# Fitting a nanobody to a polymerase beta nucleotidyltransferase domain

This site asks a binder to handle two kinds of chemistry at once. A helix presents aromatic rings that can be buried, while neighboring strands and loops present polar and charged groups that need partners if they are shut away from water. The target is a polymerase beta nucleotidyltransferase domain-containing protein from Bacillota, possibly one domain of it, and the binder is a nanobody. All structures and binding changes here come from computation, with none measured in the lab.

Target sequence: MDLEKRRELEELAREYDLQLLILLGSYGTPDFQEEKSDIDLAFLSRKAISGNDKLKLLRDLGSFFQYCQIDLIDLGKASGLMKYEVALKGRLLYERKRSFFENYRLYCFRYYYDTRKFRLLKKEQFKEQLEVMKE

Starting nanobody: QVQLQESGGGLVQAGGSLRLSCAASGNTRSIIEMGWYRQAPGKEREFVAAIYSFGVEDYADSVKGRFTISRDNAKNTVYLQMNSLKPEDTAVYYCASNRGEYWGQGTQVTVSS

The predicted pose of the binder on its target:
């Protein structure tokens, strides 16, 4: 990303009080299909962004990327699985504070690992309940 | 659902200190961030400070160095230590989870000169 684009992104981030902007999916990879693929983005902001402010953010991001199909995810409202997927596969576009995304990633990896046992137990319990119901 | 209950507001002289508390109850596992916002009469609500579940703290420039946010995870409680208070800090202070997914009722802070 050249210096002018970096400045443009930083100005957008300040306008919306962003903490993070994270790129997901195929954009910038060989798998991205022009006019068919979405640009998938996840963000965190100091204030929740809704209504007309979210539409403005989408429009400004469309202008920045020169692309209209943008899928925008608020990480503060995202499911635990989505938060983990962003931590695992996300590519950093912007962070307000140094190491913000790295701290987020470490937390998500630790949390997901620590809860793994409980998730597996729930899955096995559900399978057992289904087997009982079949008979 | 999350319920937030603030406490600790009051009247204080300029240069004084107050400590606000915000206790969270309900489905607190979904909370990635707890924050403080304030609103003076006739003004929009503004960001004051936030603390993330991963330990990162963030402060508005106007309070940096004077206010400290902290968290007691065992109690699901967030604190805002406010030092060197100024008359311009006078406002209703609101606790919020996940940047306003849920709000407390607010607590008045009044700083007299």

Numbering is sequential along each chain and follows no antibody scheme. In the starting model, the binder's CDR2 lies against the target's helical Phe100, Asn103, Tyr104 and Tyr107 and also reaches Gln19 and Arg46. CDR3 and the framework meet the target's stretch from Leu44 to Lys47. Every swap is in the binder, and each step is compared with the best design so far.

## CDR3 and CDR2 at the strands and helix

Step 1, N98I, is predicted to bind far worse. The binder's Asn98, in CDR3, has no stable contact with the target, yet with isoleucine the complex cannot be modelled reliably. Contacts do not explain this, though a branched side chain might disturb the loop's shape.

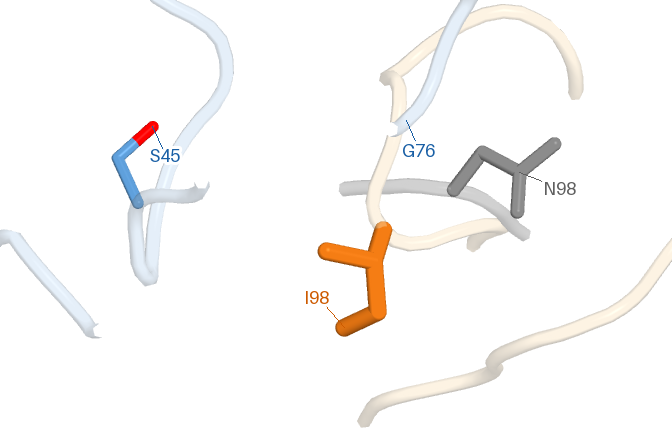
N98I overlaid on the earlier pose near target Ser45 and Gly76, with the old side chain gray, the new one orange and target residues blue. In every panel, a dashed line is a polar contact in that particular model; only those that persist from model to model count as bonds in the text.

In step 2, D58L has a strongly negative predicted effect. Asp58 in CDR2 hydrogen-bonds to the target's Gln19 and forms a salt bridge with its Arg46. Leucine is similar in shape but can do neither, which probably explains why no dependable pose emerges.

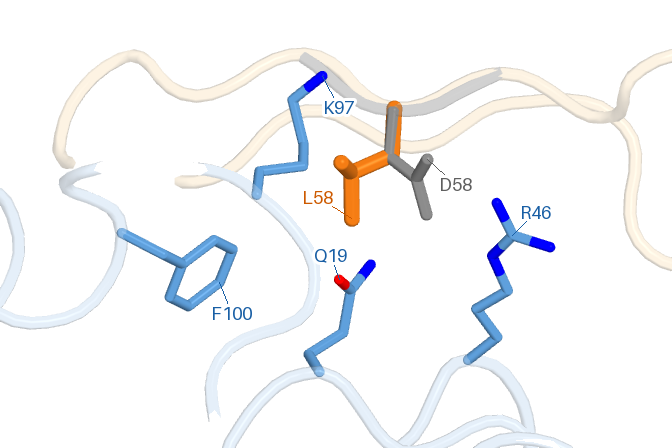
D58L overlaid on the earlier pose, with target Gln19, Arg46, Lys97 and Phe100.

Step 3 combines D58T+R99A and is predicted to diminish binding sharply. Arg99 in CDR3 rests against the target's Leu44 and Arg46, hydrogen-bonds to Ser45 and pairs with Asp74. The swaps remove the binder's half of both salt bridges and leave the pose uncertain, but their effects cannot be separated.

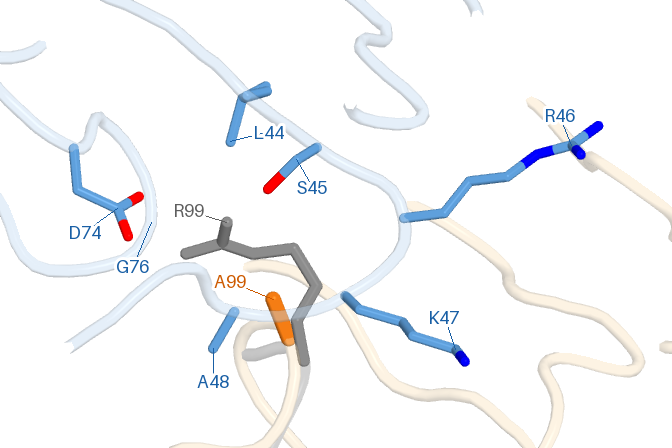
R99A overlaid on the earlier pose, with target Leu44, Ser45, Arg46 and Asp74.

F54V, step 4, is predicted to bind much worse. The ring of Phe54 in CDR2 lies across the target's Phe100, Asn103, Tyr104 and Tyr107. Valine gives no reliable pose, presumably because it is too small to cover that helical face.

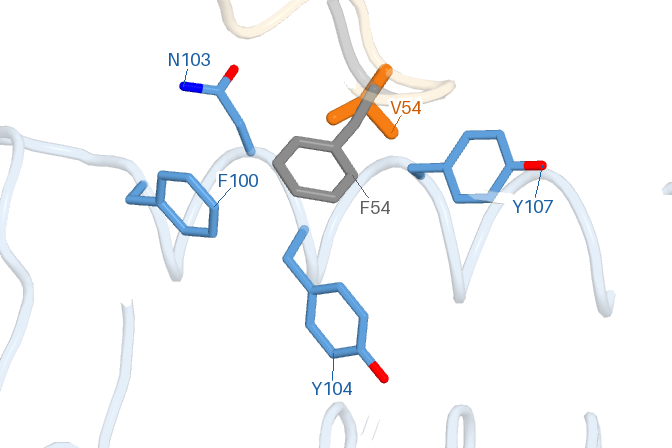
F54V overlaid on the earlier pose, with target Phe100, Asn103, Tyr104 and Tyr107.

The predicted effect of F54P+D58E in step 5 is strongly negative. Proline removes the ring and constrains the backbone, while glutamate lengthens the acid facing the target's Arg46. Either could account for the unresolved complex.

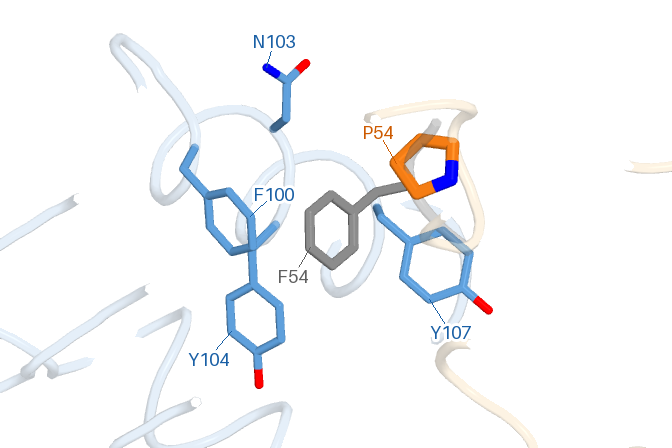
F54P overlaid on the earlier pose, with target Phe100, Asn103, Tyr104 and Tyr107.

Step 6, Y52K+N98Y, is also predicted to bind far worse. Tyr52 in CDR2 hydrogen-bonds to the target's Gln19 and leans on its Phe100. Lysine trades that ring for a flexible positive chain, and tyrosine adds bulk to CDR3. The model finds no clear placement, and neither swap can be singled out.

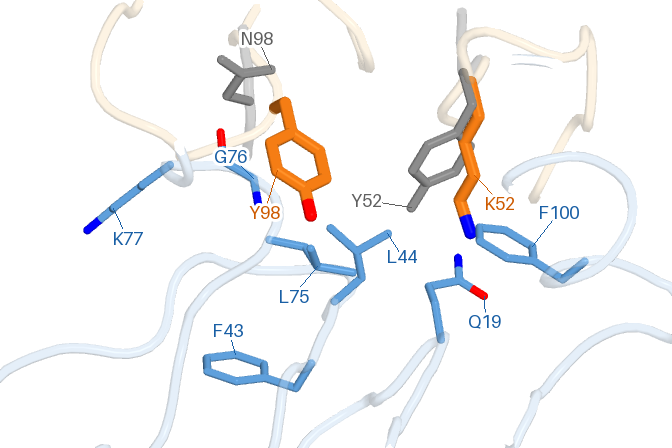
Y52K+N98Y overlaid on the earlier pose, with target Gln19, Leu44, Gly76, Lys77 and Phe100.

## CDR1 and the polar contacts

I32R in step 7 is predicted to diminish binding greatly. Ile32 in CDR1 sits against the target's Tyr104, and with arginine the pose becomes unreliable. A long, charged side chain may fit poorly here, especially with the target's Lys77 nearby.

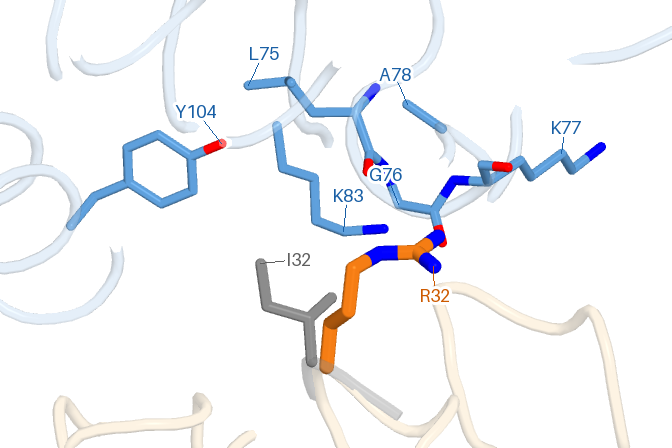
I32R overlaid on the earlier pose, with target Lys77, Lys83 and Tyr104.

Step 8 is D58E alone, and the predicted effect is strongly negative. Glutamate keeps the charge and adds just one methylene, yet no trustworthy complex results. Reaching both Gln19 and Arg46 on the target seems to depend on aspartate's exact length.

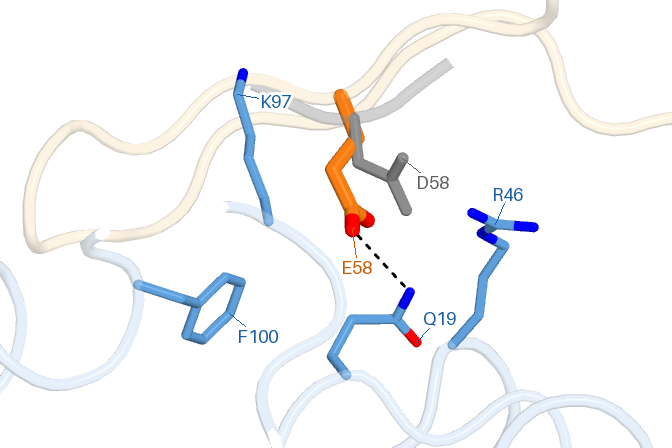
D58E beside target Gln19, Arg46, Lys97 and Phe100.

With I32V+R99N, step 9 is predicted to bind much worse. Valine shortens the side chain against the target's Tyr104, and asparagine lacks the reach and charge that arginine offers Asp74. The pose is again uncertain, and the loss belongs to the pair.

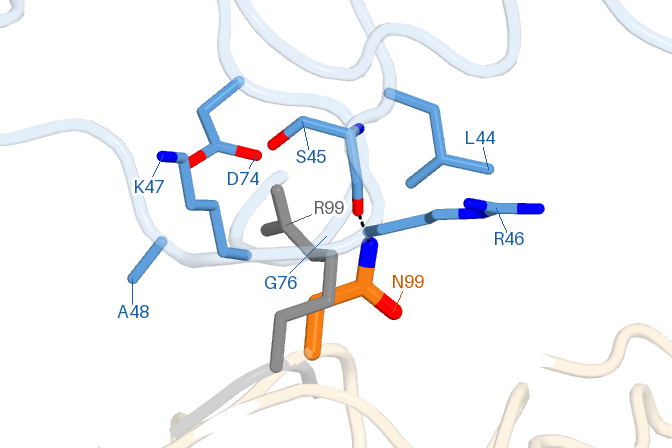
R99N beside target Leu44, Ser45, Arg46 and Asp74.

R99H, step 10, leaves predicted binding about the same. Histidine gives up the target's Asp74 and Arg46 but still touches Leu44 and hydrogen-bonds to the Ser45 backbone. Elsewhere, the binder's Asp58 gains contact with Lys97 and its Val56 loses Asn103. The Asp74 salt bridge thus appears dispensable when other contacts hold. The swap is not kept.

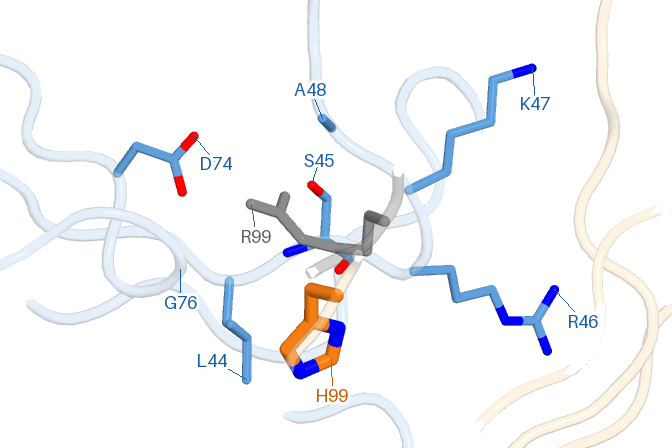
R99H beside target Leu44, Ser45, Arg46 and Asp74.

Step 11, V56D+R99A, is predicted to bind worse. Val56 in CDR2 nestles among the target's Lys97, Phe100 and Asn103, whereas aspartate only grazes Lys97. Ala99 retains Leu44 alone.

The nanobody also shifts, and its CDR1 gains contacts with the target's Phe100, Tyr107 and Arg110. Meanwhile the binder's Tyr37 loses its hydrogen bond to the Arg46 backbone, Ser53 leaves Tyr107 and Phe54 leaves Tyr104. The gains apparently fail to offset the losses.

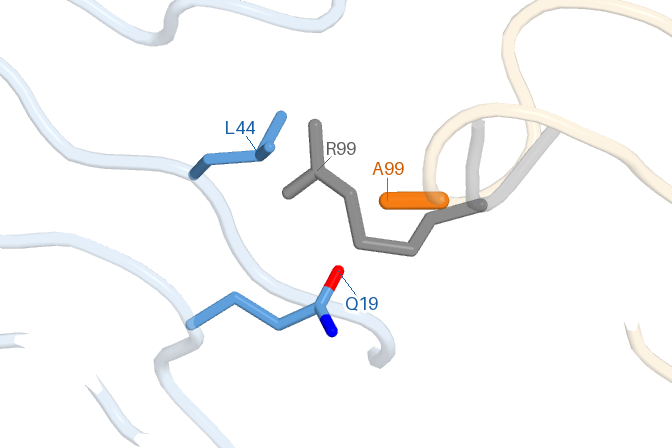
R99A, with the old binder overlaid on the new pose, near target Gln19 and Leu44.

## The CDR2 face and its flanks

Y52I in step 12 has a strongly negative predicted effect. Isoleucine supplies neither the hydroxyl for the target's Gln19 nor a flat ring against its Phe100, and no settled pose is found. Being hydrophobic seems insufficient here.

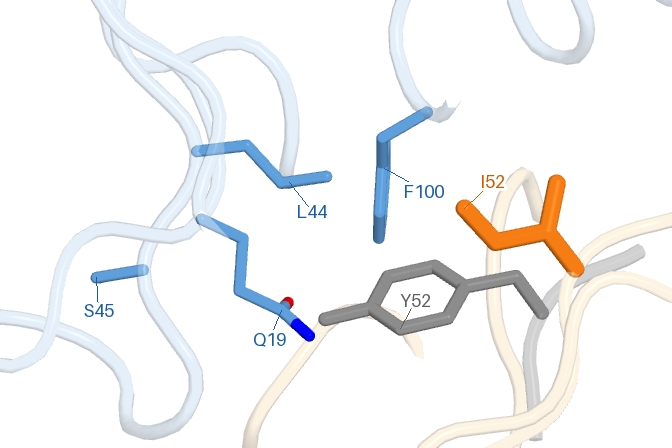
Y52I beside target Gln19, Leu44, Ser45 and Phe100.

Step 13, R29S+Y52F, is predicted to boost binding. Phe52 loses the hydrogen bond but lies against both Gln19 and Phe100 on the target, suggesting that the ring matters more than the hydroxyl. In CDR1, Arg29 only brushes the target's Tyr111, and serine has no lasting contact. The binder's Ser53 and Val56 lose their packing with Tyr107 and Lys97, respectively. Neither swap can be credited alone, and both carry forward in the best design so far.

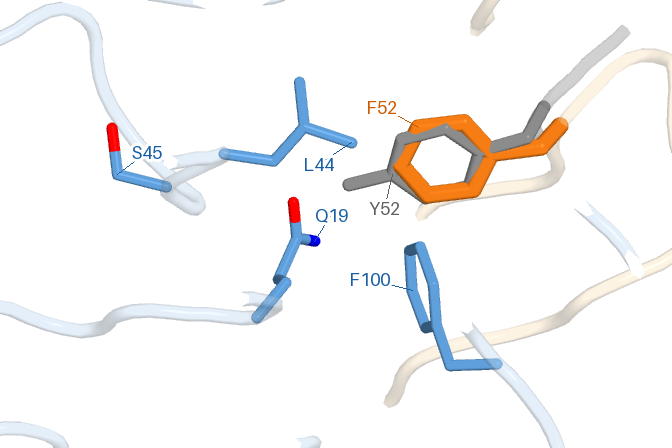
Y52F beside target Gln19, Leu44, Ser45 and Phe100.

E33V+E57T, step 14, is predicted to bind far worse. Glu33 in CDR1 has no persistent contact, and Glu57 in CDR2 hydrogen-bonds to the target's Lys97 through its backbone, which threonine could also do. The contacts do not explain the uncertain pose, although losing two acids near a basic surface may contribute.

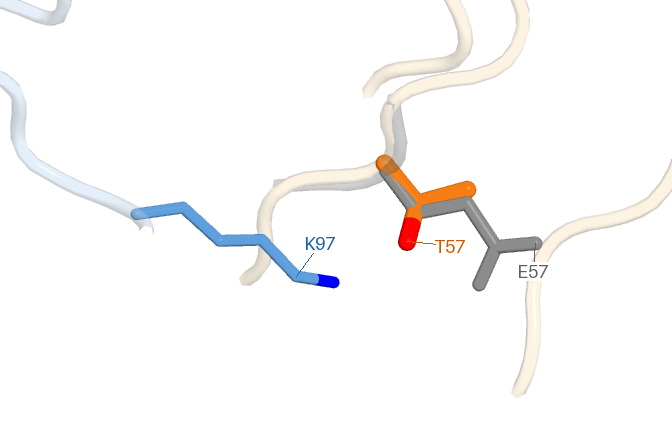
E57T overlaid on the earlier pose, with target Lys97.

The predicted effect of Y59I in step 15 is positive. The backbone of Tyr59 in CDR2 hydrogen-bonds to the target's Arg46, while Ile59 makes only glancing contact. No new contact accounts for the gain, so the cause may lie within the nanobody. The swap joins R29S+Y52F in the best design so far.

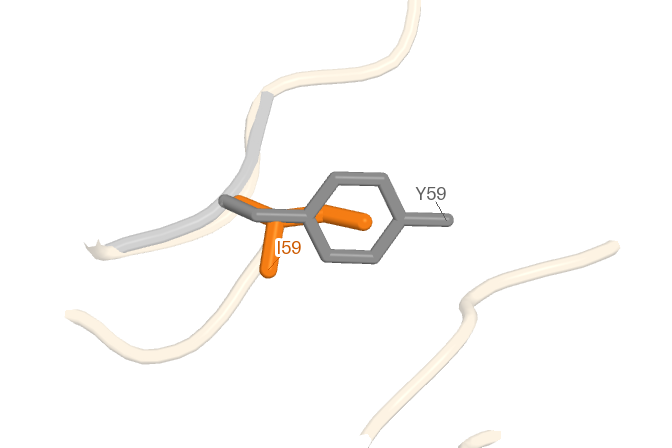
Y59I, with no target residue close enough to be drawn.

Step 16, D58P, is predicted to diminish binding sharply. Proline removes the carboxylate that links the target's Gln19 and Arg46, and it restricts the backbone. As with the other replacements for Asp58, the complex cannot be placed reliably.

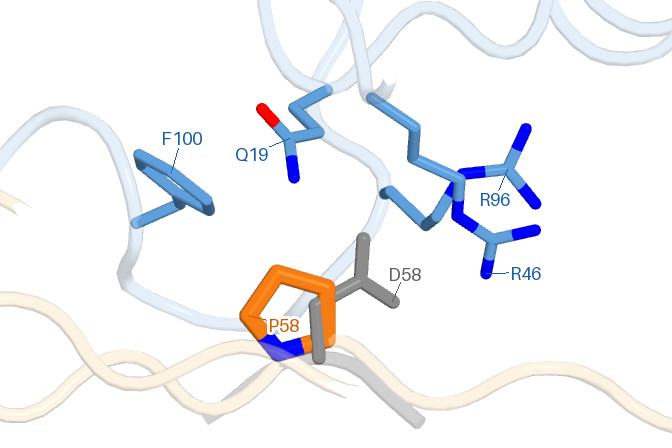
D58P overlaid on the earlier pose, with target Gln19, Arg46, Arg96 and Phe100.

S53D+F54L in step 17 is predicted to bind much worse. Ser53 in CDR2 now only skims the target's Tyr107, and aspartate adds a charge there, while leucine replaces the ring spanning the helix. The doubtful pose fits a need for Phe54, though the aspartate could also be responsible.

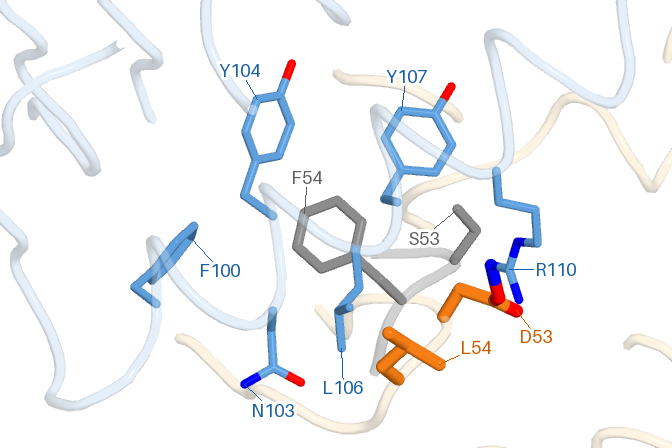
S53D+F54L beside target Phe100, Asn103, Tyr104, Tyr107 and Arg110.

## CDR3 at the strand edge

R99I, step 18, has a strongly negative predicted effect. Arg99 here hydrogen-bonds to the backbone and side chain of the target's Ser45, rests on Arg46 and pairs with Asp74. Isoleucine yields no dependable pose. Unlike histidine, its side chain cannot hydrogen-bond, and its branching may fit poorly.

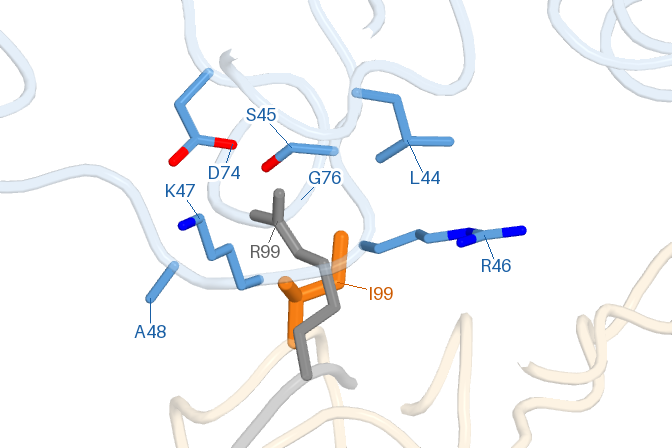
R99I beside target Leu44, Ser45, Arg46 and Asp74.

## The whole interface

The best design overall carries R29S+Y52F+Y59I. It is predicted to bind far better than the start, with moderate confidence in the modelled interface.

Final nanobody: QVQLQESGGGLVQAGGSLRLSCAASGNTSSIIEMGWYRQAPGKEREFVAAIFSFGVEDIADSVKGRFTISRDNAKNTVYLQMNSLKPEDTAVYYCASNRGEYWGQGTQVTVSS

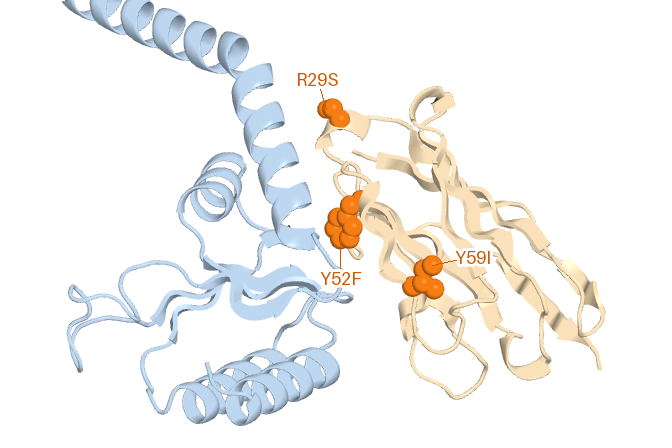
The final complex, with the target pale blue, the binder pale orange and the side chains changed by R29S+Y52F+Y59I as orange spheres.

Toward the target's helix, the predictions favor aromatic rings flanked by compact nonpolar side chains. The binder's Phe54 covers Phe100, Asn103, Tyr104 and Tyr107, and its Phe52 lies between Gln19, Leu44 and Phe100. Val56 contacts Lys97, Phe100 and Asn103 in the final model, and Ile32 meets Tyr107.

On the polar side, they favor aspartate at binder position 58 for the target's Gln19 and Arg46. Position 99 suits a sizeable hydrogen-bonding side chain, arginine or histidine, facing Ser45. The framework's Tyr37, Arg45 and Phe47, never varied here, hold the target's Arg46 and Lys47.

The predictions argue against aliphatic replacements at binder positions 52 and 54, isoleucine at 98 or 99, arginine at 32, and even a slightly longer acid at 58.